# Designing a helical minibinder for a cyanobacterial DUF2605 protein

The surface this binder covers is mostly helical, with a strip of leucines and valines, a few aromatic side chains, and several charged residues. It belongs to a DUF2605 domain-containing protein from Cyanophyceae. The binder has 82 residues in three helices, and its first two helices make most of the contacts.

Target sequence: MPDHSDSAELLTAVLKPLLEDFQEWFQQSLNLLESKPISFLSPEQQTQLAHRVKTALAEAQTAQMLLRATNSQVGVEASQVLTWHSLVAECWAVSRRLRQENAANG

Starting binder: MSEEEKKEKELKKVIQIIDILIERAEIALKQKDKDSEMVRYIKKLFKKLIKELEKVIKKYGFNDELEKALEKLKAVYKELSN

Predicted structure:
Amino acid sequence: MPDHSDSAELLTAVLKPLLEDFQEWFQQSLNLLESKPISFLSPEQQTQLAHRVKTALAEAQTAQMLLRATNSQVGVEASQVLTWHSLVAECWAVSRRLRQENAANG
Amino acid sequence: MSEEEKKEKELKKVIQIIDILIERAEIALKQKDKDSEMVRYIKKLFKKLIKELEKVIKKYGFNDELEKALEKLKAVYKELSN
Repeated sequence: MPDHSDSAELLTAVLKPLLEDFQEWFQQSLNLLESKPISFLSPEQQTQLAHRVKTALAEAQTAQMLLRATNSQVGVEASQVLTWHSLVAECWAVSRRLRQENAANG
Repeated sequence: MSEEEKKEKELKKVIQIIDILIERAEIALKQKDKDSEMVRYIKKLFKKLIKELEKVIKKYGFNDELEKALEKLKAVYKELSN
């Protein structure tokens, strides 16, 4: 029987939906970044951002699988969450600007 | 490391993560991008978080700091849903 602690279960309660959220956002962002050139990004900027998003998606997928496989004994550090959150903010800024440009051209 | 120190460290990590998420939601609210994909994902995340945290807190009971964080999540979720 795996050991439980109430604080580990609490951390898992936060991490499970959080990891799902990161994966959904990163997947959507990757789809956008790989679909067509974005006019306000250089090809190099767009390629580098897509690579960072792909890496983060793989990291979040791995963290979720480890969380399940170790029965919540392997956690994710707050510093990693901060790094992923920063990347989400970058992707959001791109998506927002693209919507604004599409509306203006519209 | 004692069990109490481990519990305190894990609780602090949970609070830090919740605070990060609330900050993200508050930034989205200030930008007034009502149909943004970010607002949609944050609402979905907060709904799941609130449900899971309520289950764990009801089962084990936790301190006032965590309950205050949950109340703030609920308040922000309500604002996002307006």

All structures and binding effects described here come from computation, and none has been measured in a laboratory. Each design is built on the baseline, the best binder so far, and compared with it. Substitutions always refer to the binder.

## The middle of the site and the tryptophan end

R24L/L45V, applied to the starting binder, is predicted to yield a much looser binder. In the baseline, Arg24 on helix 1 forms a salt bridge with the target's Asp21 and rests against its His85, while Leu45 on helix 2 lies over the target's Pro17, Leu18 and Asp21. The new design cannot be placed reliably on the target. Losing either the charge or the leucine's reach could be responsible, and the pair is dropped.

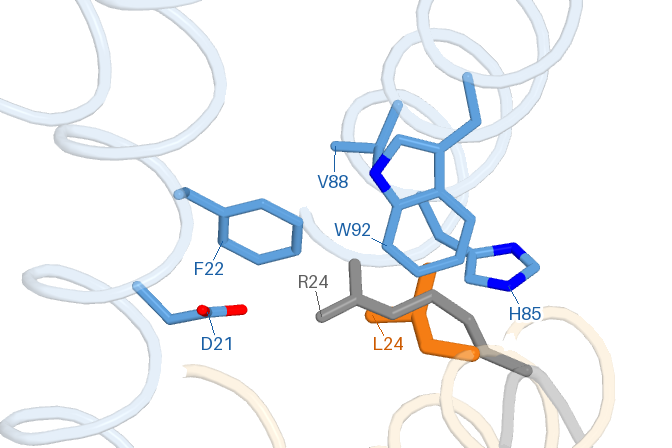
R24L beside the target's Asp21, His85 and Trp92, with the old side chain gray, the new one orange and target residues blue. Dashes in these pictures mark polar contacts in a single prediction; the text follows the consensus of the predictions, so the two can differ.

For Q31E/L49F, predicted affinity goes down. At loop position 31, glutamate turns a hydrogen bond with the target's Arg96 into a salt bridge, which looks favorable in itself. On helix 2, however, Phe49 touches the target's Val14 without reaching Pro17 as leucine does, and the binder's Leu21 loses the target's Leu18. The ring may fit this flank poorly, though neither substitution is tested alone. The baseline stands.

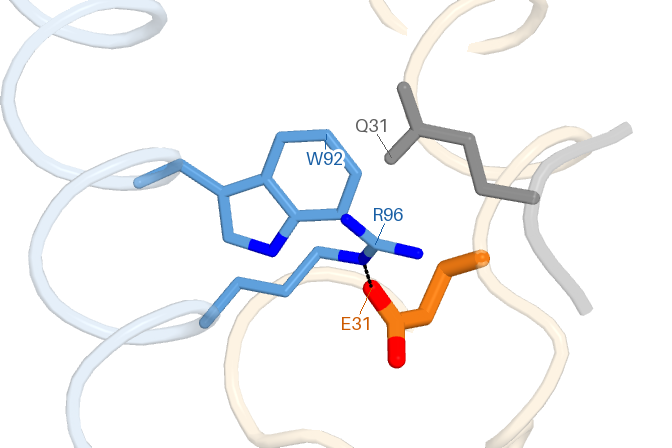
Q31E with the target's Trp92 and Arg96.

Compared with the baseline, the binder carrying I20V shows a predicted loss of affinity. Ile20 on helix 1 sits against the target's Val81, Leu82 and His85. Valine, one carbon smaller, keeps Leu82 and His85 but lets go of Val81. The extra length of isoleucine appears to help cover this largely nonpolar patch, and it stays.

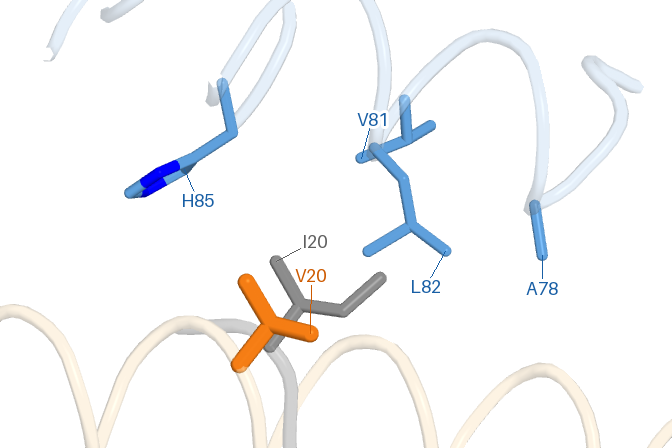
I20V among the target's Ala78, Val81, Leu82 and His85.

L45T/E52Y yields a binder expected to be looser, and is set aside. Both positions lie on helix 2. Thr45 keeps only the contact with the target's Asp21, giving up Pro17 and Leu18, while Tyr52 touches the target's Ala13 just as glutamate does. The lost nonpolar packing at position 45 is the more visible change, but this design cannot separate the two effects.

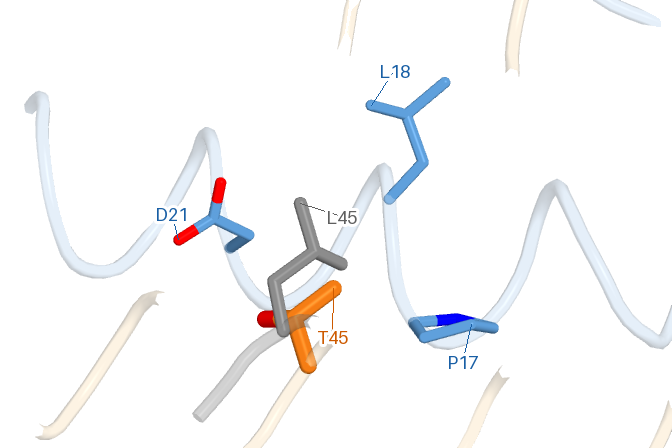
L45T with the target's Pro17, Leu18 and Asp21.

## Around the target's Leu10 and Val14

With E10L, predicted affinity goes up. Glu10 on helix 1 hydrogen-bonds to the target's Ser7 and to the backbone of Ala8. Leucine gives up those bonds, stays against Ser7, and adds packing on the target's Leu10 and Leu11. The binder's Lys13 and Val14 lose touch with that Leu11 as the new side chain reaches it. Covering these leucines is probably worth more than hydrogen bonds that water can also supply. E10L enters the baseline.

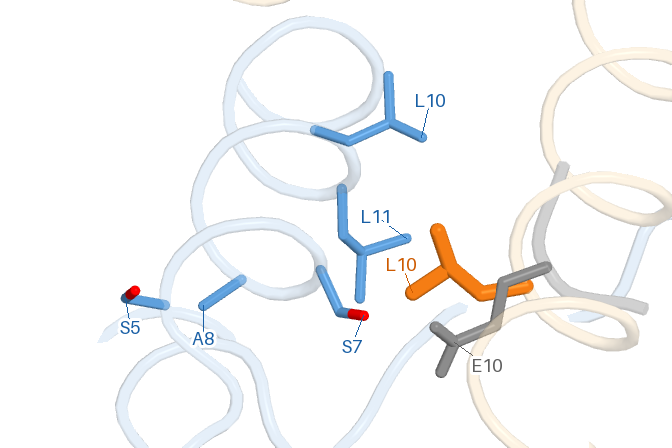
E10L near the target's Ser7, Ala8, Leu10 and Leu11.

Relative to this new baseline, L53G shows a large loss of predicted affinity. Leu53 on helix 2 contacts the target's Val14, and with glycine there the prediction finds no dependable binding arrangement. Glycine removes the whole side chain and also favors helices poorly, so the damage may extend to the binder's own fold. Leucine is retained.

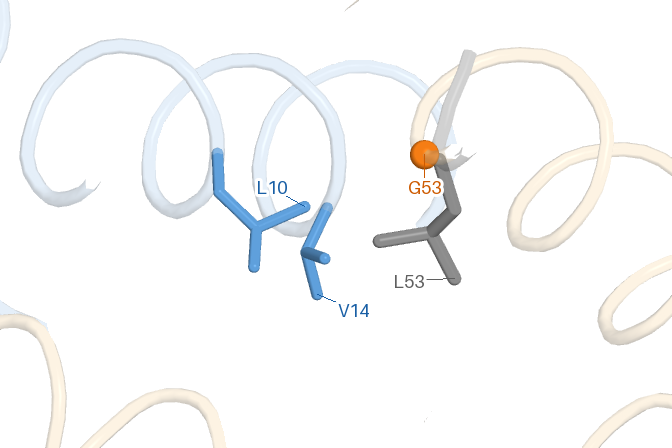
L53G with the target's Leu10 and Val14.

V14I yields a binder modelled as tighter. In the baseline, the binder's Val14 on helix 1 reaches only the target's Leu10, whereas isoleucine also reaches the target's Leu11 and Val14. Nearby, the binder's Val56 moves from the target's Leu10 to Ala13. The added carbon seems to fill spare room along the nonpolar strip while preserving the branched shape of the side chain. V14I joins E10L in the baseline.

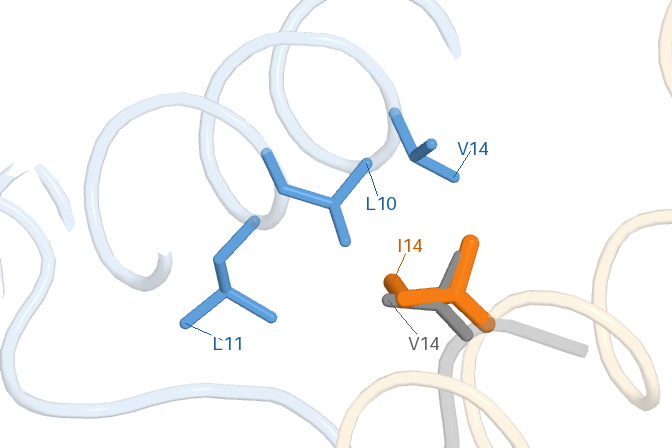
V14I against the target's Leu10, Leu11 and Val14.

## Helix 2 and its neighbors

For E37Q, predicted affinity is essentially flat. Glu37, near the start of helix 2, leans on the target's Trp25 and hydrogen-bonds to its Gln28. Glutamine keeps that bond and packs against Gln28 in place of Trp25. The carboxylate has no salt bridge in this baseline, which may explain why a neutral amide serves equally well. Glutamate remains.

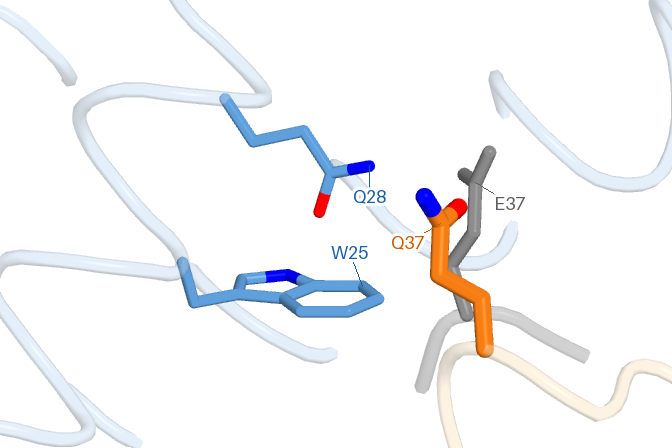
E37Q beside the target's Trp25 and Gln28.

Against the baseline, the binder carrying V56Y shows a steep drop in predicted affinity. Val56 on helix 2 fits against the target's Glu9 and Ala13, whereas tyrosine contacts the target's Asp6 and Leu10. Other contacts suffer too: the binder's Lys7 loses its salt bridge with Asp6, and its Leu53 leaves the target's Val14. The ring is probably too large for the space and disturbs how the helices sit. Valine stays.

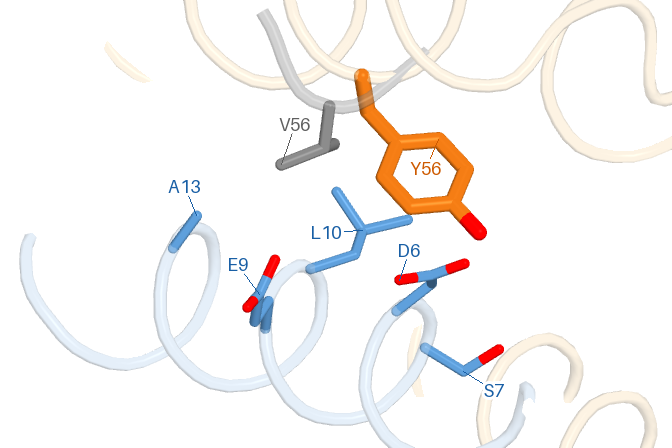
V56Y with the target's Asp6, Glu9, Leu10 and Ala13.

L45T, now applied alone, is predicted to yield a much looser binder. Threonine keeps the target's Pro17 and Asp21 and even gains a hydrogen bond to Asp21, but it no longer reaches the target's Leu18. The binder's Leu53 again loses the target's Val14. The new bond evidently does not repay the lost packing. A need for leucine's length fits both earlier designs with a short side chain here, and Leu45 is kept.

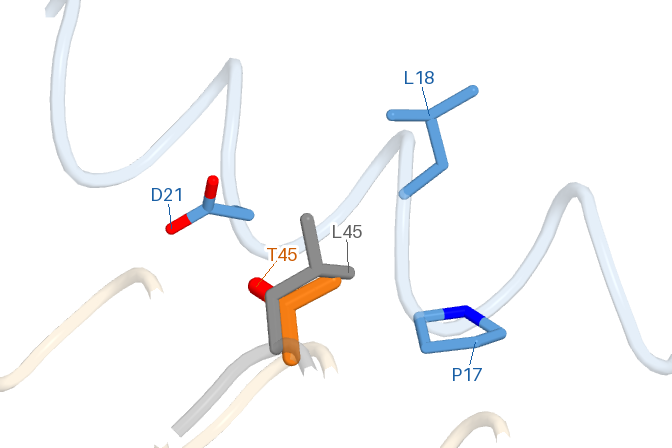
L45T, as a single substitution, over the target's Pro17, Leu18 and Asp21.

With A28M/L66A, predicted affinity falls sharply. Ala28 on helix 1 only grazes the target's Trp92, and Leu66 on helix 3 contacts the target's Leu10. No trustworthy complex emerges for the new design. Methionine might crowd the tryptophan, or alanine might leave a cavity where helix 3 supports the interface. The cause is unresolved, and neither substitution is kept.

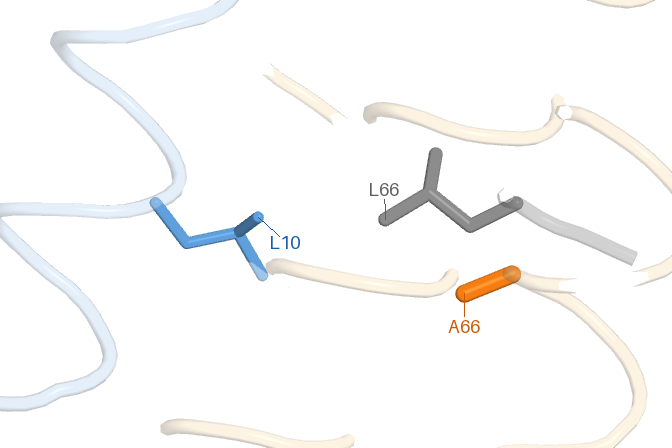
L66A with the target's Leu10.

Compared with the baseline, the binder carrying Y41E shows no real change in predicted affinity. Tyr41 on helix 2 lies against the target's Glu24, Trp25 and Gln28, with a hydrogen bond to Gln28. Glutamate keeps only the Trp25 contact and brings a negative charge close to the target's Asp21 and Glu24. That looks unfavorable, so the contacts do not explain the even result. The tyrosine may simply contribute little, and the baseline is unchanged.

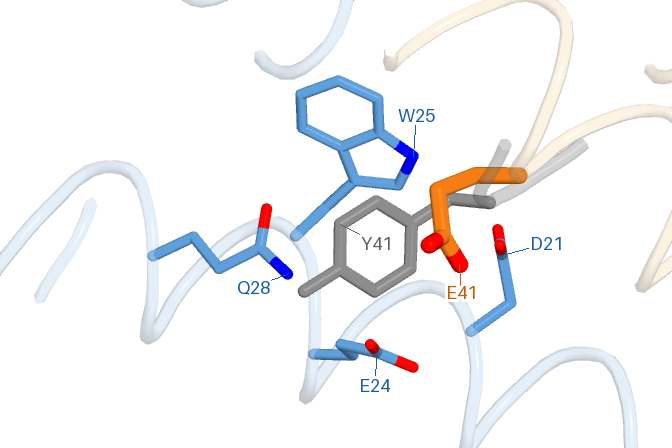
Y41E near the target's Asp21, Glu24, Trp25 and Gln28.

## From the N-terminal helix to the aromatic patch

I14T yields a binder computed to be looser. Threonine on helix 1 touches the same target residues as isoleucine: Leu10, Leu11 and Val14. The difference probably lies in the chemistry, since a smaller side chain now holds a hydroxyl against a nonpolar surface. Isoleucine is predicted to outperform both valine and threonine here, and it stays.

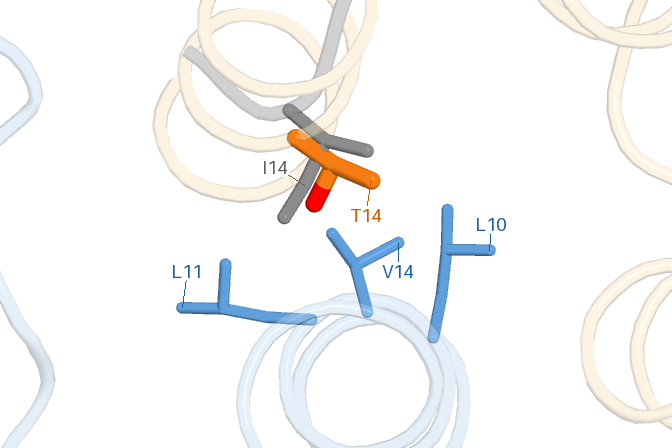
I14T against the target's Leu10, Leu11 and Val14.

For K7R/Y41F, predicted affinity rises. Arg7 on helix 1 preserves lysine's salt bridge with the target's Asp6. Phe41 leaves the target's Glu24 and Gln28 and settles against its Asp21, Phe22, Trp25 and Val88. Without a hydroxyl to satisfy, the ring may be freer to enter this largely nonpolar pocket. Helix 1 also gains contacts with the target's Val76, Val81 and Leu82, while the binder's Gln31 loses Trp92 and Arg96. Position 41 shows the larger change, but the credit belongs to the pair, and both enter the baseline.

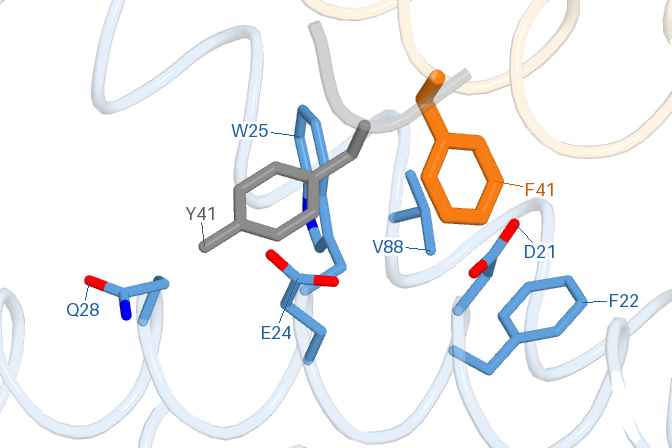
Y41F with the target's Asp21, Phe22, Trp25 and Val88.

Relative to this baseline, the binder carrying E37Q shows a large predicted loss of affinity. Glu37 now forms a salt bridge with the target's Arg99, which is absent in the earlier comparison. Glutamine touches the target's Trp25 and Trp92 but cannot supply the charge, and the binder's Phe41 loses the target's Val88. The same substitution thus goes from neutral to costly, plausibly because the glutamate has acquired a partner. Glu37 is retained.

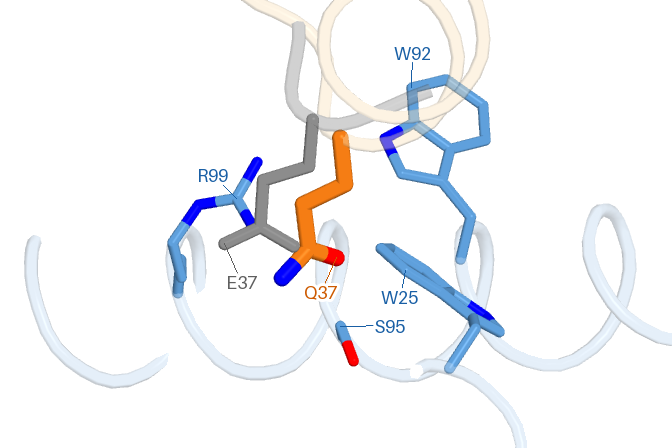
E37Q among the target's Trp25, Trp92 and Arg99.

K48H/E52I yields a binder predicted to be far looser. On helix 2, Lys48 lies along the target's Pro17 and forms a salt bridge with its Asp21, while Glu52 touches its Ala13. The new design has no credible placement on the target. Histidine is shorter than lysine and mostly uncharged, so the bridge would probably be lost, but the isoleucine may contribute too. Both are discarded.

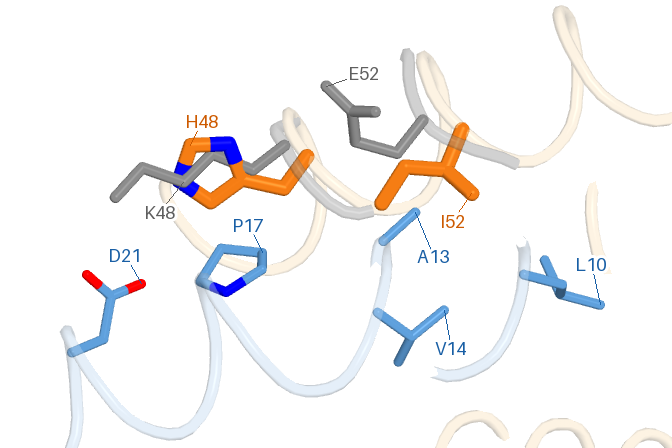
K48H and E52I with the target's Ala13, Val14, Pro17 and Asp21.

With L53F/F62M, predicted affinity drops steeply. Phe53 on helix 2 keeps the target's Val14 and adds its Leu10. In the following loop, Met62 makes no consistent target contact, whereas phenylalanine covers the target's Asp6 and Leu10. The binder's Ile42 also loses the target's His85. Crowding at position 53, the missing ring at 62, or both could account for the result. The baseline holds.

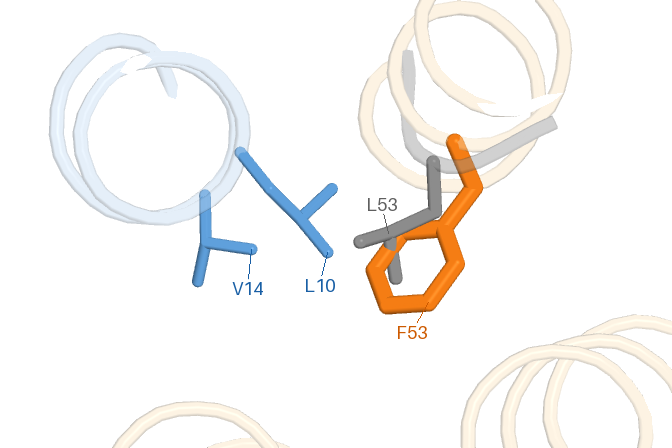
L53F beside the target's Leu10 and Val14.

## The whole interface

The best design carries K7R/E10L/V14I/Y41F. It is predicted to bind far better than the starting binder, and its interface is modelled with confidence.

Final binder: MSEEEKREKLLKKIIQIIDILIERAEIALKQKDKDSEMVRFIKKLFKKLIKELEKVIKKYGFNDELEKALEKLKAVYKELSN

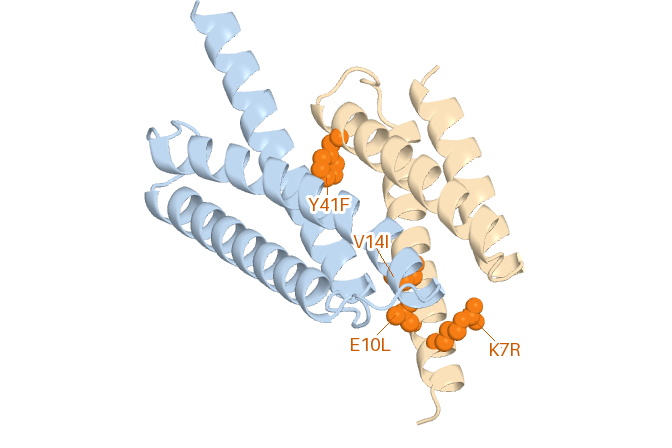
The final complex, with the target pale blue, the binder pale orange and the side chains that differ from the start as orange spheres.

The predictions favor aliphatic side chains of closely matched size along the target's nonpolar strip. On binder helix 1, that means leucine at 10, isoleucine at 14 over the target's Leu10, Leu11 and Val14, and isoleucine at 20 against its Val81 and Leu82. On helix 2, they favor leucine at 45 to reach the target's Leu18, leucine at 53 on its Val14, and a compact valine at 56. Phenylalanine at 41, beside the target's Phe22, Trp25 and Val88, is favored in combination with Arg7.

Charges appear useful where they have a partner. The clearest case is the binder's Glu37, once it meets the target's Arg99. The final model also pairs the binder's Arg7 with the target's Asp6 and its Lys48 with the target's Asp21. Binder residues Arg24, Lys48, Leu49, Phe62 and Leu66 are reasonable to preserve, although the evidence for each comes only from paired substitutions.

The predictions argue against shortening the side chains at binder positions 20 and 45, placing threonine at 14 or 45, introducing glycine at 53, or putting a bulky ring at 56. On this surface they generally favor well-fitted nonpolar packing over an extra hydrogen bond, and a substitution that looks harmless needs reassessing whenever the surrounding contacts shift.